The target is ribosome-binding factor A from the Patescibacteria group.

Here is its sequence: MKNISRHKDEKMVSLISRFAAEYFNLESNKDSLITVTRTDVLDRGRRALVYFTALPKEKEAAVLEFAKRRKRDFRQFIMGKKSFGFVPRIDFCIDEGEHNRQRIDELSNES

And here is the 86-residue minibinder we start from: MLKVTEKNIEKGKEVIKKFLPGAEVLEIKAEPEIEESKNPNFKYVWIAHLVLKFPDYINNYEAHIFLDENGEPEGMNMYRLAYPLQ

Predicted structure:
Amino acid sequence: MKNISRHKDEKMVSLISRFAAEYFNLESNKDSLITVTRTDVLDRGRRALVYFTALPKEKEAAVLEFAKRRKRDFRQFIMGKKSFGFVPRIDFCIDEGEHNRQRIDELSNES
Amino acid sequence: MLKVTEKNIEKGKEVIKKFLPGAEVLEIKAEPEIEESKNPNFKYVWIAHLVLKFPDYINNYEAHIFLDENGEPEGMNMYRLAYPLQ
Repeated sequence: MKNISRHKDEKMVSLISRFAAEYFNLESNKDSLITVTRTDVLDRGRRALVYFTALPKEKEAAVLEFAKRRKRDFRQFIMGKKSFGFVPRIDFCIDEGEHNRQRIDELSNES
Repeated sequence: MLKVTEKNIEKGKEVIKKFLPGAEVLEIKAEPEIEESKNPNFKYVWIAHLVLKFPDYINNYEAHIFLDENGEPEGMNMYRLAYPLQ
């Protein structure tokens, strides 16, 4: 389990989440809502894992595939913001807990 | 520079309900400016801070609401805030 005990890590997490949402905005279309829900910073700040959901849910796998294919482009996007001295390696995950908490997918909540 | 109006907010709530029909908008606080979108699929974008109530969950989001050339809303993305709006 990662250790996020410093204010600097919390600020980094918030900025990466905001930049991920901004990056998804650049690639958005009219048919989906992408929600960035959290970012975990791992490996002493060398890695970050961005969690998101997409609606409608059937589009979520495609958004995840897109995000994983564009990880390096996203990292370059963050570097261009000049908000960090070091930008961690970025990966993306679906936030399954957020789907459950929002009850957006009521029929799938039975599991 | 265009400014967010009450009509933009009303229509923004409609977009939120389109994607999140189970959510209730408890609060919507718009940043005052409408800006040109960097995404060529949309003409303008404005930012709102939302408090959304789901059946068992309340949380805070920053939403980016996209508009067409007529000022009609046609899409949005958002991210969950670490801190409440208040």

What each substitution does is inferred from predictions, so structures and outcomes alike are computed rather than measured.

We begin with F54Q/Y61Q, which is expected to be a weaker binder than the starting design. On the binder's second strand, F54 rests against target Q102. On its third, Y61 lies against target T35 and hydrogen bonds to E98 and Q102. The glutamines only graze the target, and the salt bridge from binder D56 to target R103 goes too. Flexible amides probably fill this space less well than rings, though we cannot say which substitution matters more. The starting design remains the parent sequence, the one we build on.

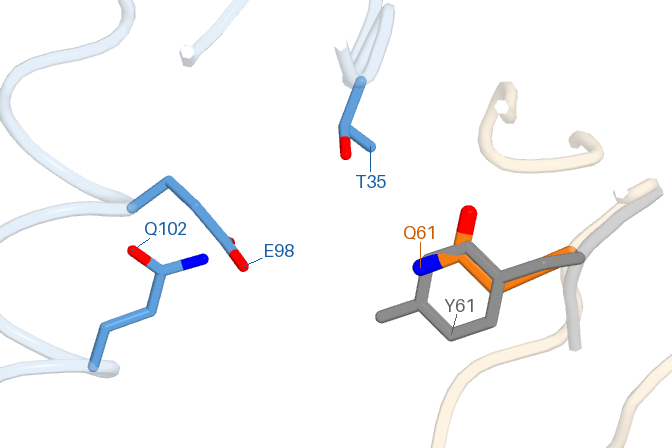
Y61Q near target T35, E98 and Q102, with the old side chain in gray, the new one in orange and target residues in blue. Here and below, any dashes link polar atoms that lie close in one sampled model; the text follows the consensus of the predictions, so the two can differ.

Next is F42Y/R80P, which is predicted to destabilize the complex severely. Binder R80, on the fourth strand, pairs its backbone with target V36, hydrogen bonds to the backbone of T37 and forms a salt bridge with E98. Proline keeps only a nonbonded contact with T37. Meanwhile, the ring at binder loop position 42 moves from target S28 and N29 to K30, adding a hydrogen bond to the N29 backbone. Proline is the natural suspect, since it has no amide hydrogen for strand pairing, but this pair does not isolate it. We keep neither substitution.

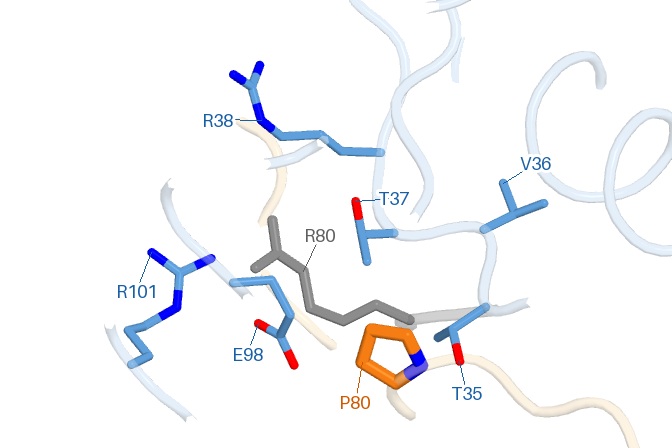
R80P beside target T35, V36, T37, R38, E98 and R101.

With N39F/D56W, predicted binding is essentially unchanged. Both sit in binder loops. N39 hydrogen bonds to the target backbone at N25, L26 and S28, whereas phenylalanine leans on target E22, N25, L26 and F77. Tryptophan at 56 exchanges the salt bridge with target R103 for contact with I104. New packing may roughly repay the lost polar interactions, and the parent sequence stays.

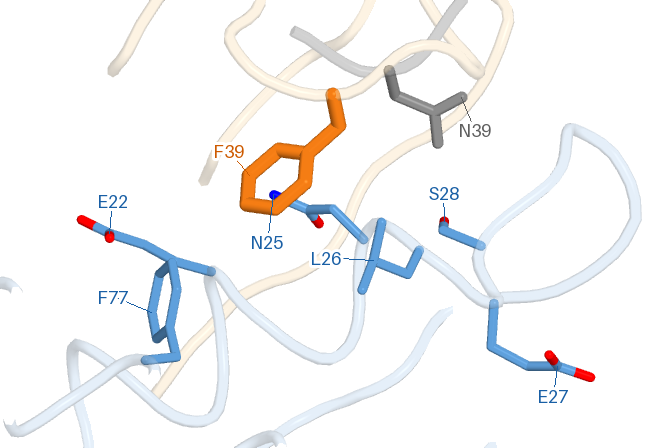
N39F among target E22, N25, L26, E27, S28 and F77.

The mutant K38H/F54Y is predicted to be neutral. Binder K38, in a loop, only brushes target L26, and histidine finds no lasting partner, while neighboring N39 loses its hold on that leucine. Tyrosine at 54 meets target Q102 just as phenylalanine does, suggesting that either ring will serve. Neither is carried forward.

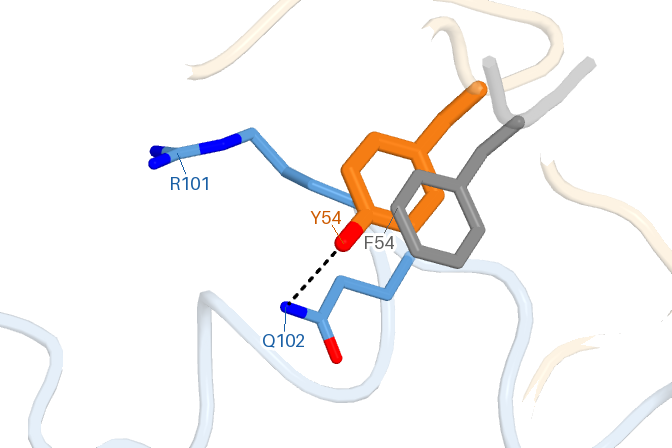
F54Y with target R101 and Q102.

What about F42Y/Y57H? It comes out level in the prediction, so we set it aside. Binder Y42 again reaches target K30 and the N29 backbone. On the third strand, binder Y57 hydrogen bonds to target E98 and lies against E98, R101 and Q102, of which histidine retains only R101. Notice that F42Y is tolerated here, which strengthens our suspicion of R80P in the earlier pair.

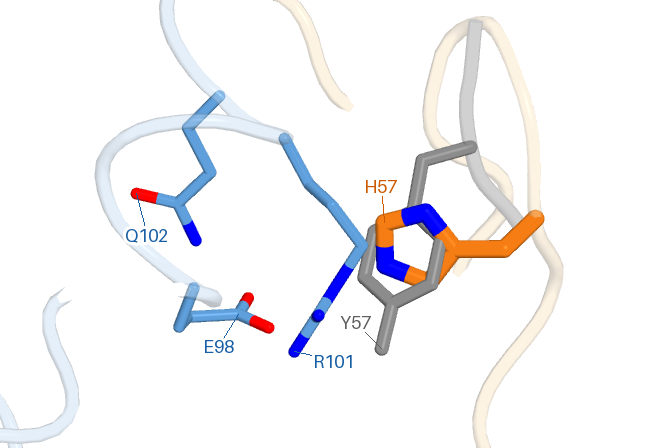
Y57H facing target E98, R101 and Q102.

For N39L/F66S, predicted binding is reduced. Leucine at binder position 39 still touches target L26 but gives up the hydrogen bonds to the target backbone. On the third strand, serine replaces the ring of F66 against target N25 with a hydrogen bond. Nearby, binder H64 and N77 lose their hydrogen bonds to target N25 and S28, respectively. Since N39F sheds the same backbone bonds in a neutral mutant, this wider disturbance is the likelier cause. We keep the parent sequence.

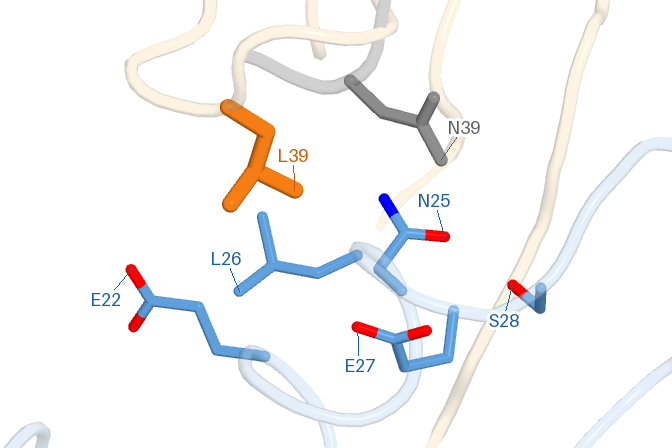
N39L alongside target E22, N25, L26, E27 and S28.

Now take N39S on its own, which is predicted to be beneficial. Serine keeps the hydrogen bond to the backbone of target N25 and lets go of L26 and S28. Elsewhere, binder D56 loses its salt bridge, and binder Y79 gains contact with target S17, as it also does in mutants that bring no benefit. A small polar residue may suit this loop, but the contacts do not really explain the gain. This mutant becomes the parent sequence.

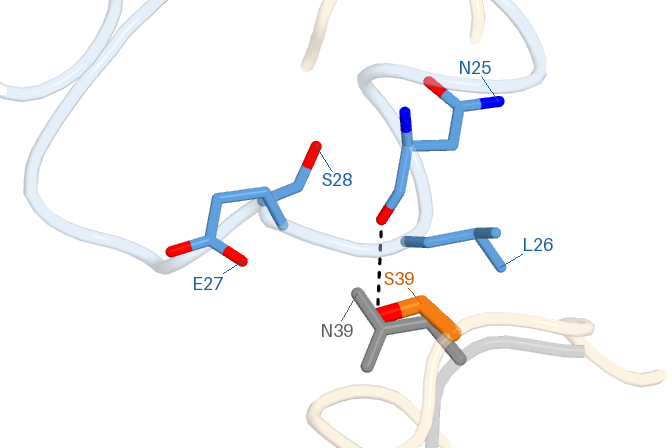
N39S next to target N25, L26, E27 and S28.

On that background, D56P makes no appreciable difference to predicted binding. The binder's loop aspartate has no stable partner in this parent sequence, so there is presumably little to lose. Proline just skims target I104, and binder Y57 drops its hydrogen bond to target E98. We retain aspartate.

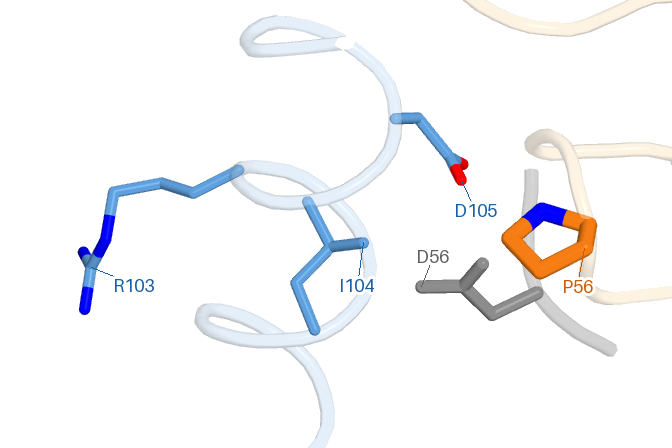
D56P near target R103, I104 and D105.

The pair Y57H/E74V is expected to bind about as well as the parent sequence. Histidine at binder position 57 gives up target E98 but stays against R101 and Q102, with a hydrogen bond to the R101 backbone that may compensate. On the fourth strand, position 74 scarcely reaches target K30 as either glutamate or valine. Neither substitution is kept.

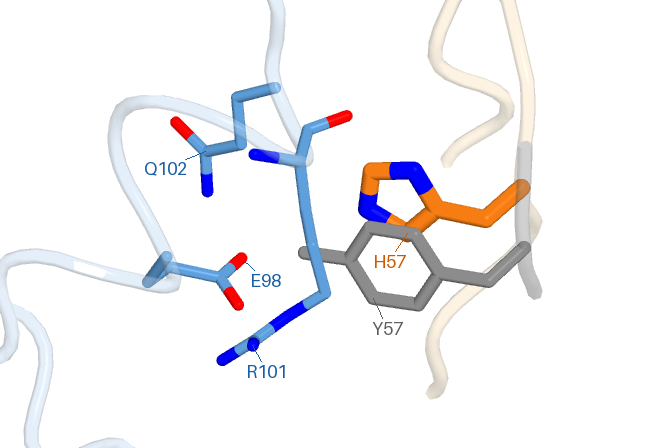
Y57H with target E98, R101 and Q102.

Y57H alone is also predicted to be neutral. This time histidine contacts only target R101. Binder N77 gains a hydrogen bond to the backbone of target F24, while binder R80 loses its bond to that of T37. The tyrosine's link to target E98 therefore looks dispensable, but with nothing gained, Y57 stays.

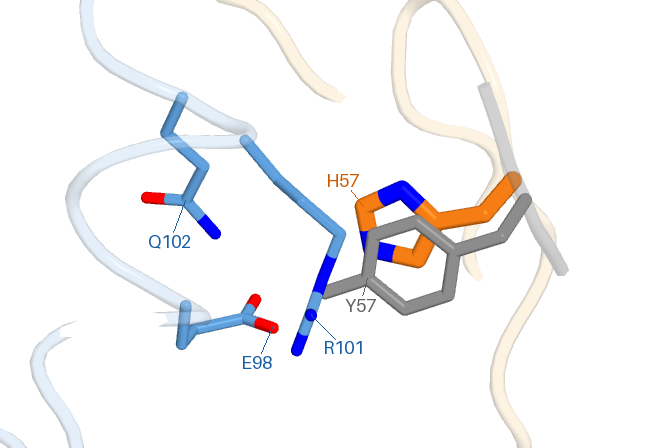
The single substitution Y57H beside target E98, R101 and Q102.

Moving to the binder's first helix, F19M comes out behind in the prediction. Phenylalanine spreads across target D31, S32 and L33, while methionine reaches S32 and L33 but misses D31. No other contact changes, so this is a clean comparison. Being hydrophobic is apparently not enough, and a broad, rigid ring probably covers this stretch better than a flexible chain. We keep F19.

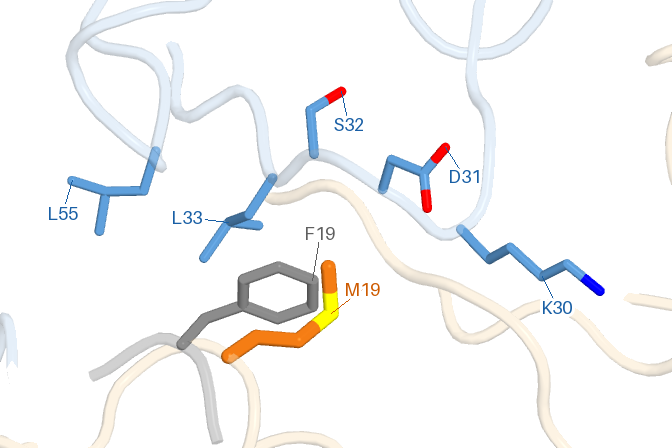
F19M against target K30, D31, S32, L33 and L55.

Then comes A82Q/Y83F, which is predicted to stabilize the complex. Both lie in the loop after the binder's fourth strand, where A82 hardly reaches target S14 and Y83 has no persistent contact. The longer glutamine lies along target R38 and hydrogen bonds to the backbone of T39. Phenylalanine, with no hydroxyl to solvate, settles onto the target helix at E10 and V13. The loop seems to extend the interface, though we cannot divide the credit. Both substitutions join N39S in the parent sequence.

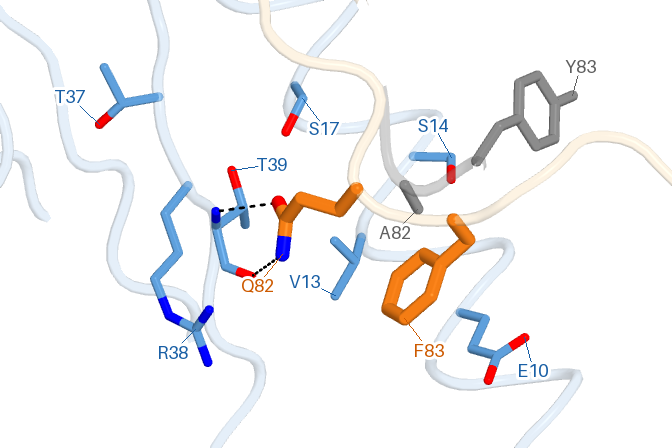
A82Q/Y83F with target E10, V13, S14, S17, T37, R38 and T39.

Against this new parent sequence, G22E/K38P leaves predicted binding about where it is. Binder loop position 22 engages the target neither before nor after. Proline at 38 grazes target N25 as well as L26, while binder S39 and N77 lose their hydrogen bonds to the target's N25 backbone and S28, respectively. Those bonds appear expendable here, and we move on without either substitution.

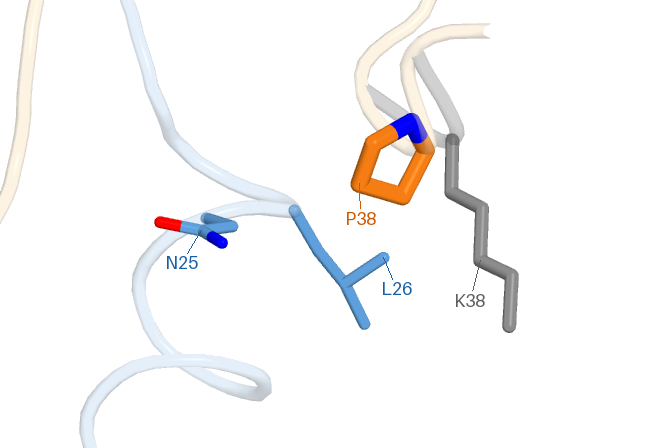
K38P beside target N25 and L26.

E31L/N59D is predicted to be neutral and is not adopted. Binder position 31 is in a loop and 59 is on the third strand. Neither holds a contact with the target in either design, which probably explains why altering their charges matters so little.

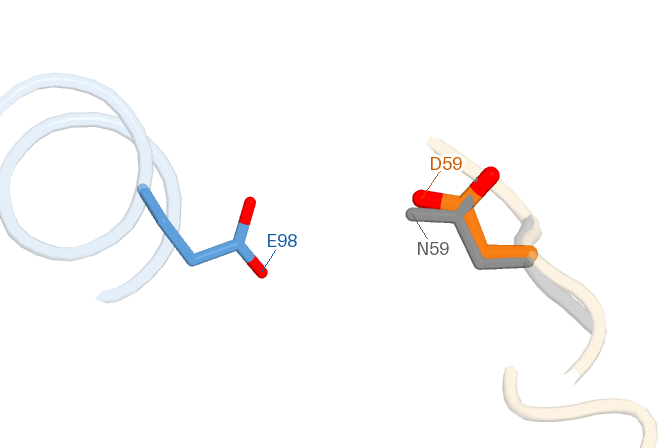
N59D shown with target E98.

Recombining two of those substitutions as G22E/N59D gives a tie in the prediction. The binder's new glutamate just reaches target L107, where glycine has no contact, and the aspartate again finds no partner. So glancing a touch seems to add nothing, and the parent sequence stands.

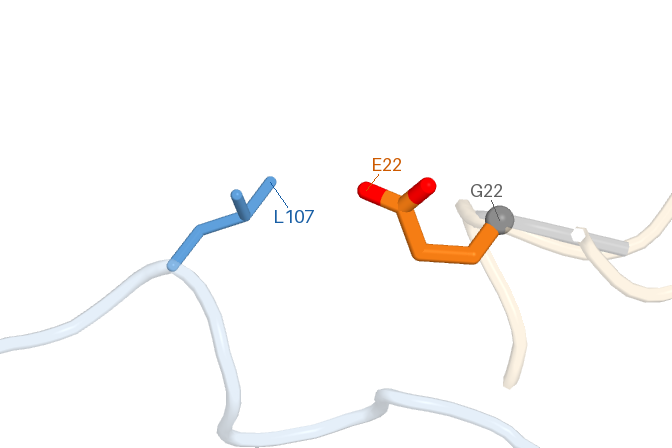
G22E shown with target L107.

With N59D by itself, predicted binding is unchanged. Here the binder's aspartate does form a salt bridge with target R101, which asparagine cannot make. A surface charge pair may barely repay the cost of shedding water, and its absence from both double mutants suggests that this one is fragile. We stay with N59.

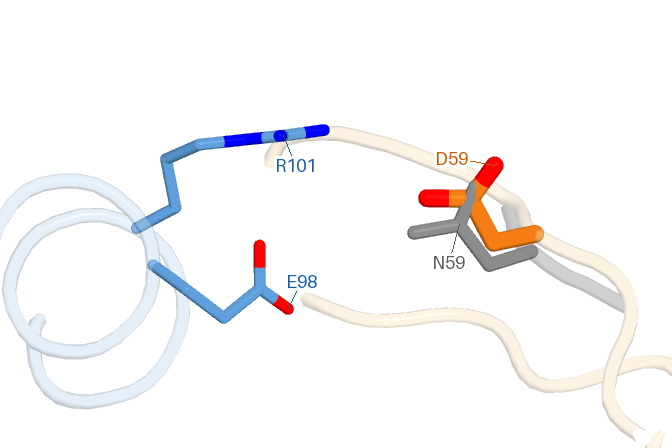
N59D near target E98 and R101.

The double proline mutant E36P/K38P is expected to be neither a stronger nor a weaker binder. Binder loop position 36 remains out of contact, while P38 rests on target N25 in place of the lysine's light touch on L26. Binder S39 and N77 lose the same hydrogen bonds as with G22E/K38P. The loop seems to tolerate stiffening without profiting from it, so neither proline is kept.

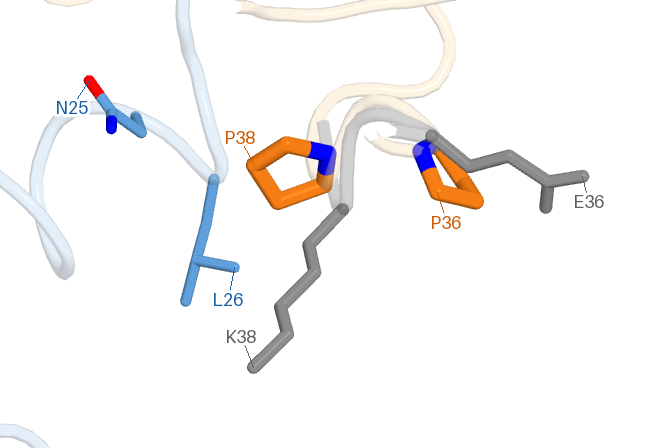
E36P/K38P alongside target N25 and L26.

Y79F/Q82S is predicted to be deleterious. On the binder's fourth strand, phenylalanine preserves the tyrosine's contacts with target R18, A21 and V36 but loses S17. Serine at 82 gives up target R38 and the T39 backbone, merely brushing V13, and binder F83 slips off that valine. Binder Y57, Y61 and R80 gain interactions with target E98, evidently without making up the difference. The missing hydroxyl, the shorter side chain at 82 or both could be responsible, and we keep the parent sequence.

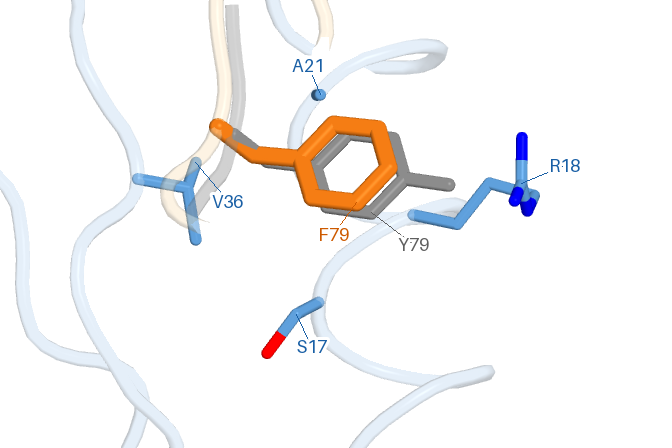
Y79F among target S17, R18, A21 and V36.

With M78L/F83Y, the design comes out behind in the prediction. Leucine on the binder's fourth strand keeps the methionine's contacts with target L33 and T35 and its backbone pairing with I34 and V36. Tyrosine at 83 still meets target E10 and V13. Elsewhere, binder L20 loses target L55, while binder H64 gains contact with target E22 and R80 a salt bridge with target E98. These contacts offer no clear explanation. Branched leucine may fit less snugly, or the hydroxyl may be awkward to bury. Neither is kept.

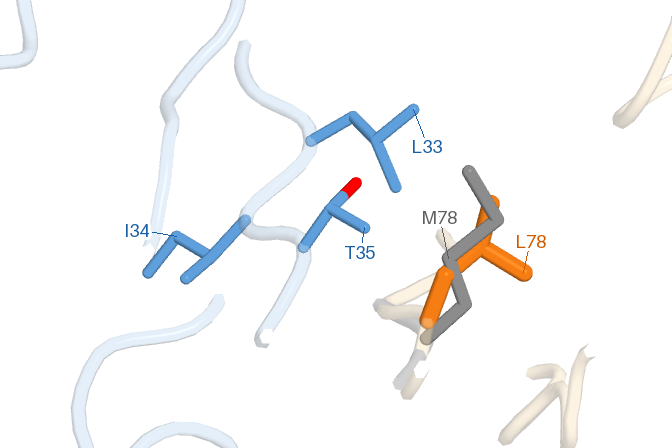
M78L against target L33, I34 and T35.

That leaves N39S/A82Q/Y83F as the best design overall, with a confidently modelled interface and predicted binding far better than at the start.

Here is its sequence: MLKVTEKNIEKGKEVIKKFLPGAEVLEIKAEPEIEESKSPNFKYVWIAHLVLKFPDYINNYEAHIFLDENGEPEGMNMYRLQFPLQ

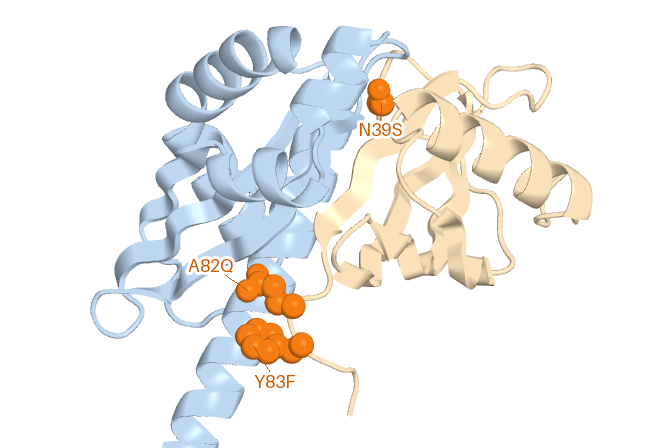
The final complex, with the target in pale blue, the binder in pale orange and the side chains of N39S/A82Q/Y83F as orange spheres.

So what does this target want from a binder? The predictions favor a strand that pairs with the target backbone at I34 and V36, here through binder M78 and R80. Along it, the polar N77 hydrogen bonds to target N25 and S28, the unbranched, hydrophobic M78 covers L33 and T35, and Y79 lies against the target helix from S17 to A21. Just beyond, they favor a long polar side chain at binder position 82, reaching the backbone of target T39, together with phenylalanine at 83 against target E10 and V13.

Around that core, they favor an aromatic ring at binder position 19 over target D31 to L33, and a small polar serine at 39 beside target N25. The binder's rings at 54, 61 and 66 also look worth keeping, although that evidence comes from paired substitutions. Positions 22, 31, 36, 38, 56, 57, 59 and 74 tolerate the substitutions tried, and an extra salt bridge to target R101 brings no predicted gain.

Above all, the predictions argue against F42Y/R80P, most plausibly because proline interrupts the pairing strand. They also disfavor methionine at 19 and the pairs Y79F/Q82S and M78L/F83Y, so even substitutions that look conservative deserve caution where the binder sits closely against the target.